Designing an antibody Fv against a WYL domain-containing protein

The surface this antibody covers on its target, a WYL domain-containing protein from Bacteroidota, consists mostly of β-strands, with nonpolar side chains lying among lysines and acidic residues.

Target sequence: AWDGTPFDEYYNNLIGVTKTEKDPVHKVVLQIDPRHAPYVLTKPLHHSQEILKEDEEGTIVSIEVILNFELEREILGFGEHMKVLSPKSLAKKIALRLANAVQGYE

Starting Fv: VH: EVQLVESGGGLVQPGGSLRLSCAASGFTLRGYLIHWVRQAPGKGLEWVASIFTSTGTSSYADSVKGRFTISADTSKNTAYLQMNSLRAEDTAVYYCARLGFRDKGEDEPLLAFQYWGQGTLVTVSS VL: DIQMTQSPSSLSASVGDRVTITCRASQSIDEFLAWYQQKPGKAPKLLIYSADDLKSGVPSRFSGSRSGTDFTLTISSLQPEDFATYYCQQSKSSPYTFGQGTKVEIK

At the outset, the heavy chain lies along target Ile51 to Glu54 and reaches Ile60 and Leu85. The light chain covers the target around His26, Lys27 and Val29, and from Ser86 to Lys88. Numbering is sequential along each chain.

All structures and binding outcomes here are computed predictions, not measurements. Each mutant is made from, and compared with, the best design so far, called the reference.

1. Heavy-chain p.Gly31Val/p.Phe101Lys with light-chain p.Ser91Gly is expected to hurt greatly. In the reference, heavy-chain Gly31 and light-chain Ser91 hydrogen-bond through their backbones to target Glu54 and Lys27, respectively, while heavy-chain Phe101 rests against target Leu52, Lys53 and Ile60. Putting lysine on that partly nonpolar patch may be costly, but the mutant cannot be placed reliably and no single swap can be blamed.

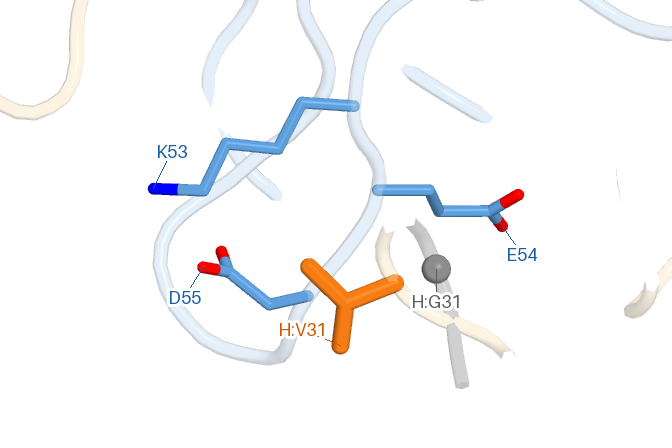
Heavy-chain p.Gly31Val, with the old residue in gray, the new in orange, and target Lys53, Glu54 and Asp55 in blue. The close-ups each come from a single predicted structure, whose polar contacts are dashed; the text goes by what most predictions agree on, which may be fewer bonds.

2. Little change is expected from heavy-chain p.Leu33Ala/p.Phe52Ile/p.Ser54Leu, and the reference stays. Heavy-chain Ala33 only grazes target Leu52, where leucine packed, and Ile52 gives up the aromatic ring's packing against target Ile51, Lys53 and Glu54. Heavy-chain Leu54 trades a hydrogen bond to target Glu54 for nonpolar contact with target Ile51, which may offset those losses.

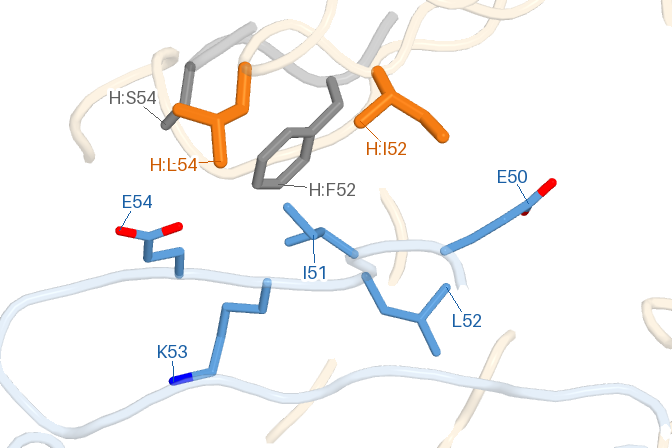
Heavy-chain p.Phe52Ile/p.Ser54Leu beside target Glu50 to Glu54.

3. Heavy-chain p.Phe52Ile/p.Ser54His/p.Leu111Pro is expected to hurt severely. Heavy-chain Leu111 has only slight contact with target Val29 and Leu52 in the reference, and the mutant yields no dependable complex. Since the isoleucine is tolerated in mutant 2, suspicion falls on proline distorting CDR-H3 or histidine fitting poorly beside target Glu54.

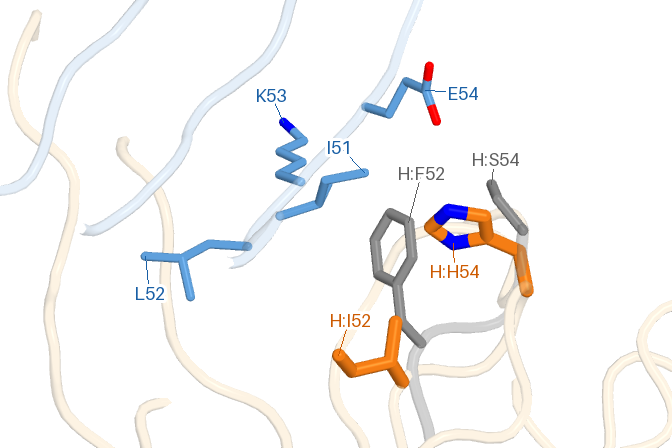
Heavy-chain p.Phe52Ile/p.Ser54His beside target Ile51 to Glu54.

4. Pairing heavy-chain p.Phe52Ile with light-chain p.Ser91Ala is expected to hurt. Light-chain Ala91 keeps the backbone bond to target Lys27, but heavy-chain Ile52 packs only against target Ile51. Heavy-chain Phe101 also leaves target Leu52 and Ile60. New contacts, including a hydrogen bond from light-chain Ser93 to target Glu64, apparently fail to compensate.

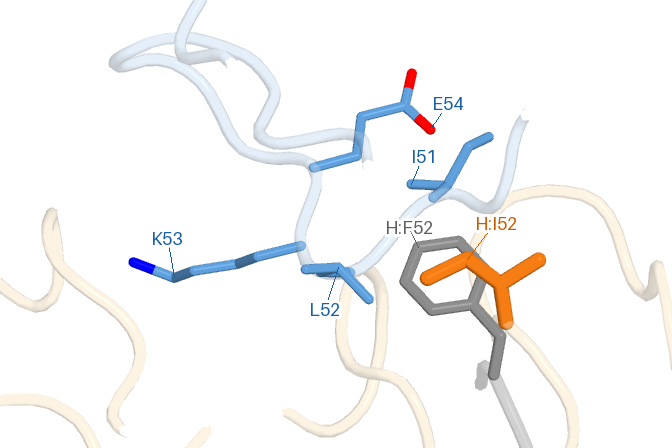
Heavy-chain p.Phe52Ile with target Ile51 to Glu54.

5. Heavy-chain p.Gly31Tyr/p.Phe52Lys plus light-chain p.Asp52Tyr is expected to hurt badly. The swaps add bulk where the heavy-chain backbone meets target Glu54, put a charge beside target Ile51, and remove an acid that pairs with target Lys88. Any of these could matter, as the mutant's position is too uncertain to interpret.

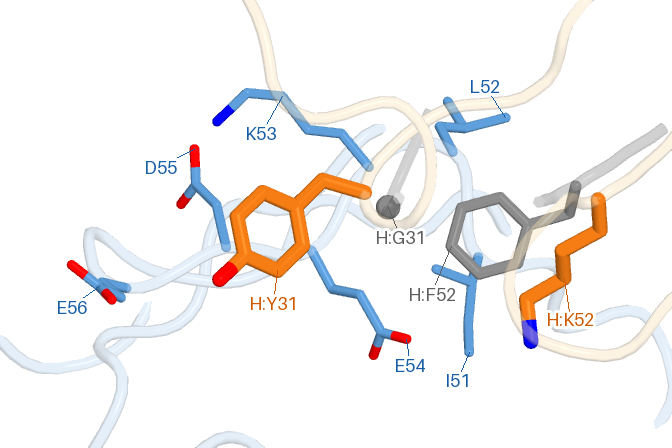
Heavy-chain p.Gly31Tyr/p.Phe52Lys alongside target Ile51 to Glu56.

6. Together, heavy-chain p.Phe52Leu and light-chain p.Asp30Gly are expected to hurt. The leucine retains packing only with target Ile51, and the glycine loses aspartate's hydrogen bonds to target His26 and the Lys27 backbone. Neighboring light-chain Glu31 also lets go of target Ser86, Pro87 and Lys88. A loosened CDR-L1 may outweigh the salt bridges gained elsewhere.

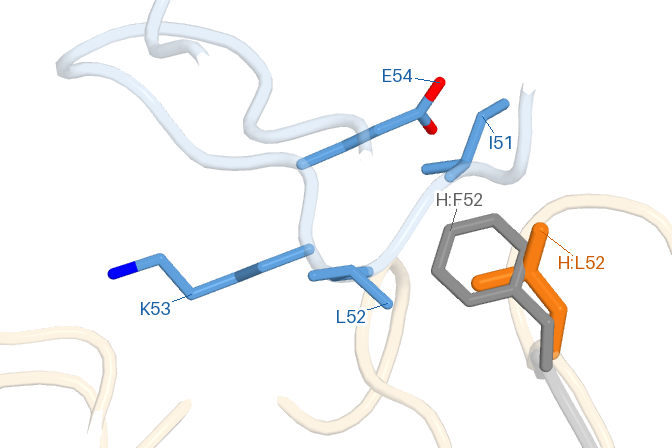
Heavy-chain p.Phe52Leu near target Ile51 to Glu54.

7. Heavy-chain p.Gly105Glu with light-chain p.Asp53Asn is expected to help, and this mutant becomes the reference. Heavy-chain position 105, in CDR-H3, has no lasting target contact before or after. Light-chain Asn53 merely brushes target Lys88, where aspartate formed a salt bridge. Heavy-chain Leu111 now packs against target Val29, but contacts at the swapped positions do not explain the gain.

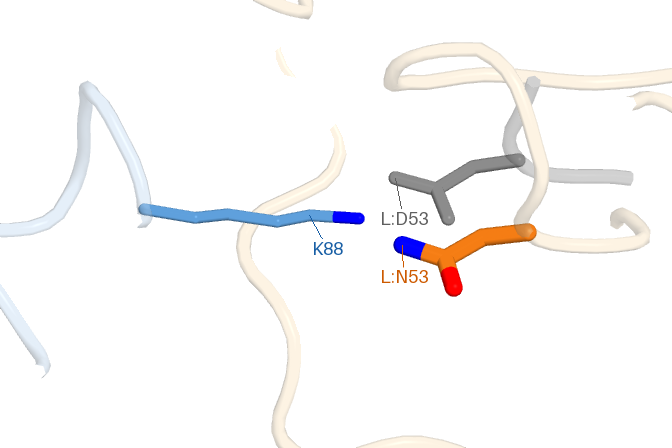
Light-chain p.Asp53Asn beside target Lys88.

8. Light-chain p.Asp30Ser/p.Phe32Ile/p.Ser50Thr is expected to hurt. The new serine bonds to the backbone of target Val25 instead of to His26, and the threonine loses a faint contact with target Lys88. Light-chain Phe32 spans target Lys27, Val29 and Ser86, whereas isoleucine reaches only Lys27. Light-chain Glu31 also loses target Ser86 and Pro87, again suggesting a poorly seated CDR-L1.

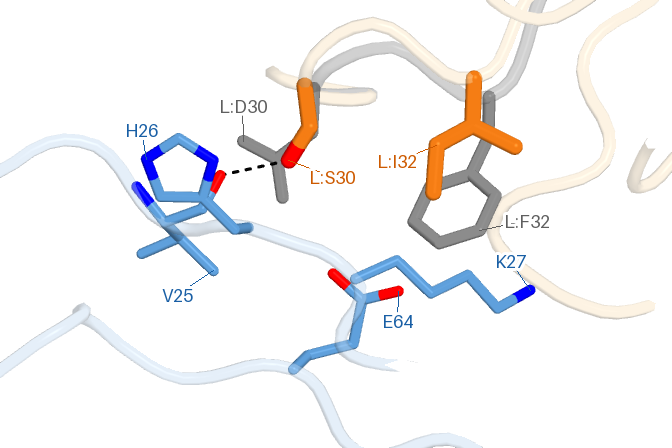
Light-chain p.Asp30Ser/p.Phe32Ile near target Val25, His26, Lys27 and Glu64, with the old binder overlaid on the new pose.

9. Combining heavy-chain p.Phe52Asn with light-chain p.Lys92Asn is expected to help, and both swaps are carried forward. Heavy-chain Asn52 replaces packing against target Ile51 and Glu54 with a hydrogen bond to the Ile51 backbone. Light-chain Asn92 gives up lysine's contacts with target Val25 and His26 and just grazes Lys27. A small amide may suit the exposed strand backbone, although either swap could supply the gain.

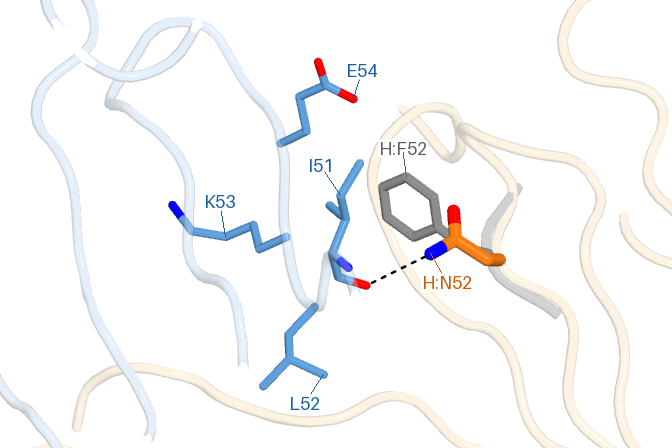
Heavy-chain p.Phe52Asn beside target Ile51 to Glu54.

10. Light-chain p.Glu31Leu/p.Asn92Ser is expected to hurt greatly. In the reference, light-chain Glu31 lies against target Pro87 and Lys88 and hydrogen-bonds to the Lys88 backbone, while light-chain Asn92 hardly engages. No reliable complex emerges, but a leucine side chain cannot accept a hydrogen bond, making it the likelier cause.

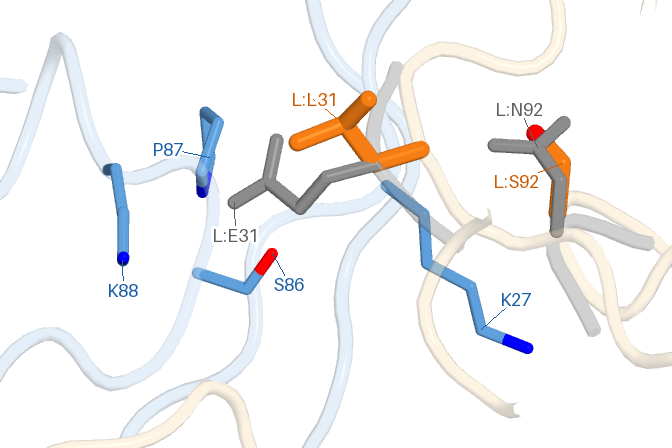
Light-chain p.Glu31Leu/p.Asn92Ser with target Lys27 and Ser86 to Lys88.

11. Heavy-chain p.Leu33Asn/p.Ser54Gly with light-chain p.Asn92Gly is expected to hurt severely. Heavy-chain Asn33 loses the packing against target Leu52, heavy-chain Gly54 loses the hydrogen bond to target Glu54, and light-chain Gly92 makes only glancing contacts. The antibody shifts, breaking the contacts of heavy-chain Gly31, Tyr32 and Phe101 with target Glu54, Asp55 and Leu52, respectively. Unlike in mutant 2, no new leucine offers replacement packing, which may explain the difference.

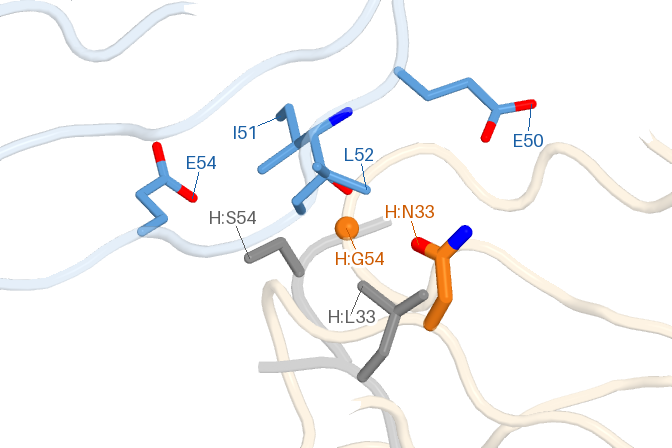
Heavy-chain p.Leu33Asn/p.Ser54Gly near target Glu50, Ile51, Leu52 and Glu54.

12. Light-chain p.Glu31Leu/p.Phe32Gln is expected to hurt badly. It removes both the acid that bonds to the backbone of target Lys88 and the ring that covers target Lys27, Val29 and Ser86. The mutant has no trustworthy placement, so the loss of these CDR-L1 contacts is only an inferred cause.

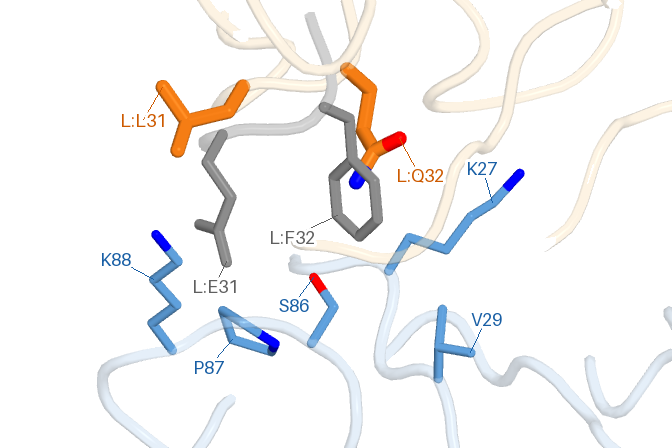
Light-chain p.Glu31Leu/p.Phe32Gln with target Lys27, Val29 and Ser86 to Lys88.

13. The light-chain pair p.Glu31Leu/p.Asn92Tyr is expected to hurt greatly. Tyrosine gains packing and a backbone hydrogen bond with target Lys27, but leucine keeps none of glutamate's contacts with target Pro87 and Lys88. Light-chain Asp52 also loses its salt bridge to that lysine. Mutants 10, 12 and 13 share light-chain Leu31, which implicates it, although it is never tested alone.

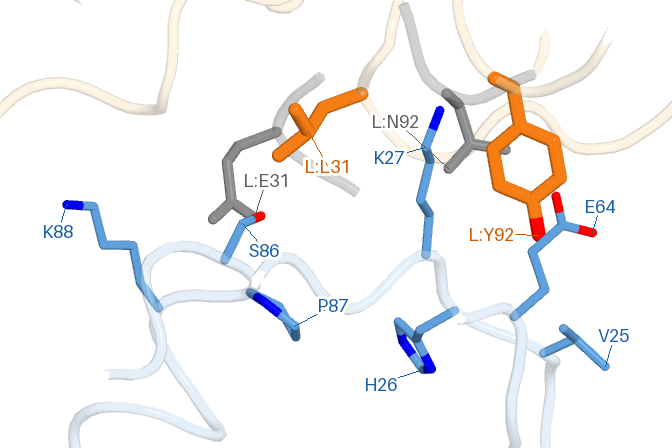
Light-chain p.Glu31Leu/p.Asn92Tyr near target Val25 to Lys27, Glu64 and Ser86 to Lys88.

14. Heavy-chain p.Leu33Trp/p.Thr55Lys plus light-chain p.Glu31Asp is expected to help, giving a new reference. Heavy-chain Trp33 keeps the packing against target Leu52, extends to Glu50 and hydrogen-bonds to the Ile51 backbone, as heavy-chain Asn52 loses its own bond there. Heavy-chain Lys55, like threonine, only skims target Ile51. Light-chain Asp31 preserves glutamate's contacts, and light-chain Ser50 gains a backbone bond to target Lys88. The indole, offering both a broad face and a hydrogen-bond donor, is a plausible contributor, but its effect is not isolated.

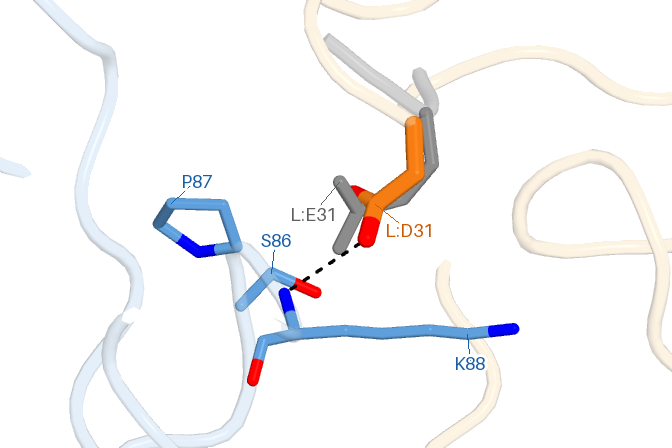
Light-chain p.Glu31Asp beside target Ser86, Pro87 and Lys88.

15. Heavy-chain p.Asn52Phe/p.Ala112Ser with light-chain p.Tyr96Trp is expected to hurt. The restored phenylalanine packs against target Ile51 and Glu54, where asparagine only brushed Ile51. Heavy-chain position 112 still has no steady contact, and light-chain position 96 still just grazes target Lys27. These contacts do not account for the decline.

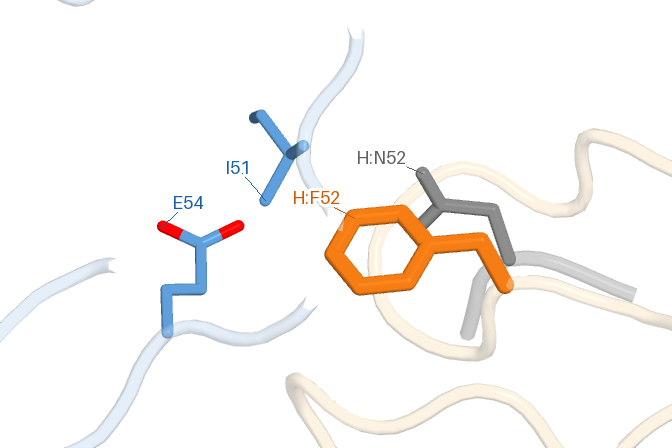
Heavy-chain p.Asn52Phe with target Ile51 and Glu54.

16. Heavy-chain p.Asn52Phe and light-chain p.Tyr96Trp together are expected to hurt. The antibody shifts, with phenylalanine resting against target Ile51 and tryptophan scarcely reaching target Lys27. The serine of mutant 15 is therefore unnecessary for a loss, but the effects of the two aromatic swaps cannot be separated.

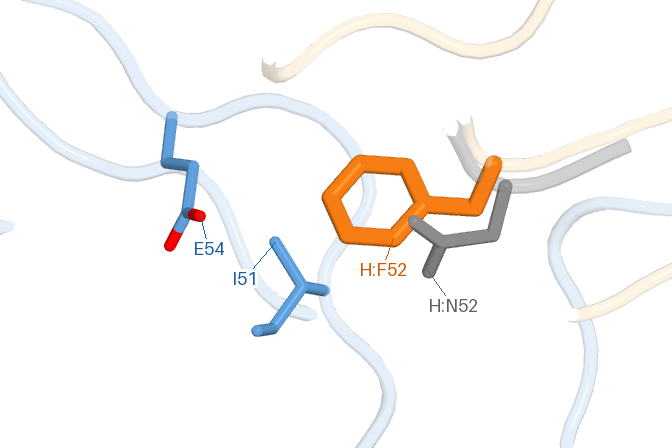
Heavy-chain p.Asn52Phe near target Ile51 and Glu54.

17. Heavy-chain p.Thr53Ala with light-chain p.Asn53Asp is expected to make little difference, so the reference stands. Neither threonine nor alanine holds a target contact. The aspartate turns a hydrogen bond with target Lys88 into a salt bridge, while heavy-chain Ser54 loses its bond to target Glu54. The changes may cancel, or both may matter little.

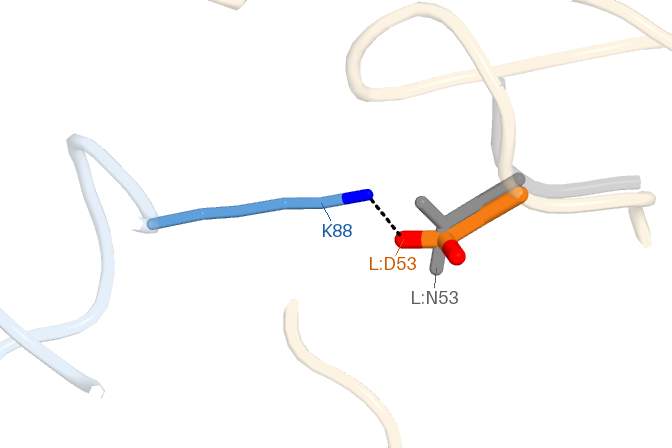
Light-chain p.Asn53Asp beside target Lys88.

The best design overall is mutant 14, which has a confidently modelled interface and is predicted to bind far better than the starting Fv. It carries heavy-chain p.Leu33Trp/p.Phe52Asn/p.Thr55Lys/p.Gly105Glu and light-chain p.Glu31Asp/p.Asp53Asn/p.Lys92Asn.

Final Fv: VH: EVQLVESGGGLVQPGGSLRLSCAASGFTLRGYWIHWVRQAPGKGLEWVASINTSKGTSSYADSVKGRFTISADTSKNTAYLQMNSLRAEDTAVYYCARLGFRDKEEDEPLLAFQYWGQGTLVTVSS VL: DIQMTQSPSSLSASVGDRVTITCRASQSIDDFLAWYQQKPGKAPKLLIYSADNLKSGVPSRFSGSRSGTDFTLTISSLQPEDFATYYCQQSNSSPYTFGQGTKVEIK

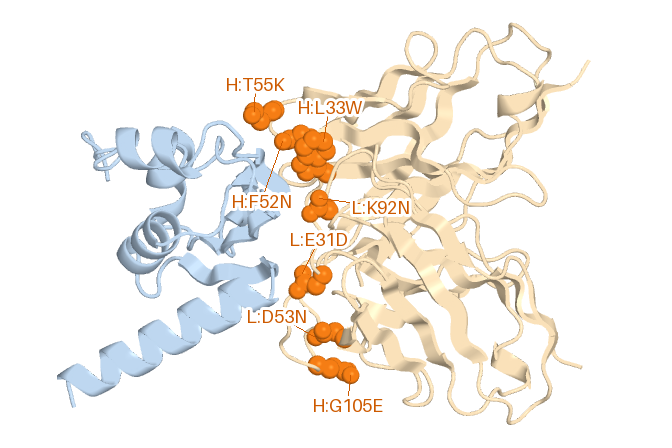
The final complex, with the target in pale blue, the antibody in pale orange and side chains that differ from the start as orange spheres.

Along target Glu50 to Asp55, the predictions favor nonpolar packing combined with hydrogen bonds to the backbone. Heavy-chain Trp33 supplies both. Heavy-chain Gly31 and Ser54 bond to target Glu54, and heavy-chain Tyr32 to target Asp55. In CDR-H3, nonpolar Phe101, Pro109 and Leu111 cover target Leu52, Ile60, Leu85 and Val29. At heavy-chain position 52, asparagine appears preferable to phenylalanine, although other swaps accompany every comparison.

On the light chain, the predictions favor Asp30 at target His26, aromatic Phe32 across target Lys27, Val29 and Ser86, and especially an acid at position 31 for the backbone of target Lys88. Light-chain Asp52 pairs with that lysine, while neighboring position 53 accepts asparagine or aspartate. The backbone of light-chain Ser91 holds target Lys27.

The clearest swap to avoid is leucine at light-chain position 31. The predictions also disfavor combinations that trim the CDR-L1 contacts, strip heavy-chain positions 33 and 54 without replacement packing, or introduce bulk at heavy-chain 31, lysine at heavy-chain 101 or proline at heavy-chain 111. An added salt bridge is no assurance of a predicted gain when the surrounding packing and hydrogen bonds are lost.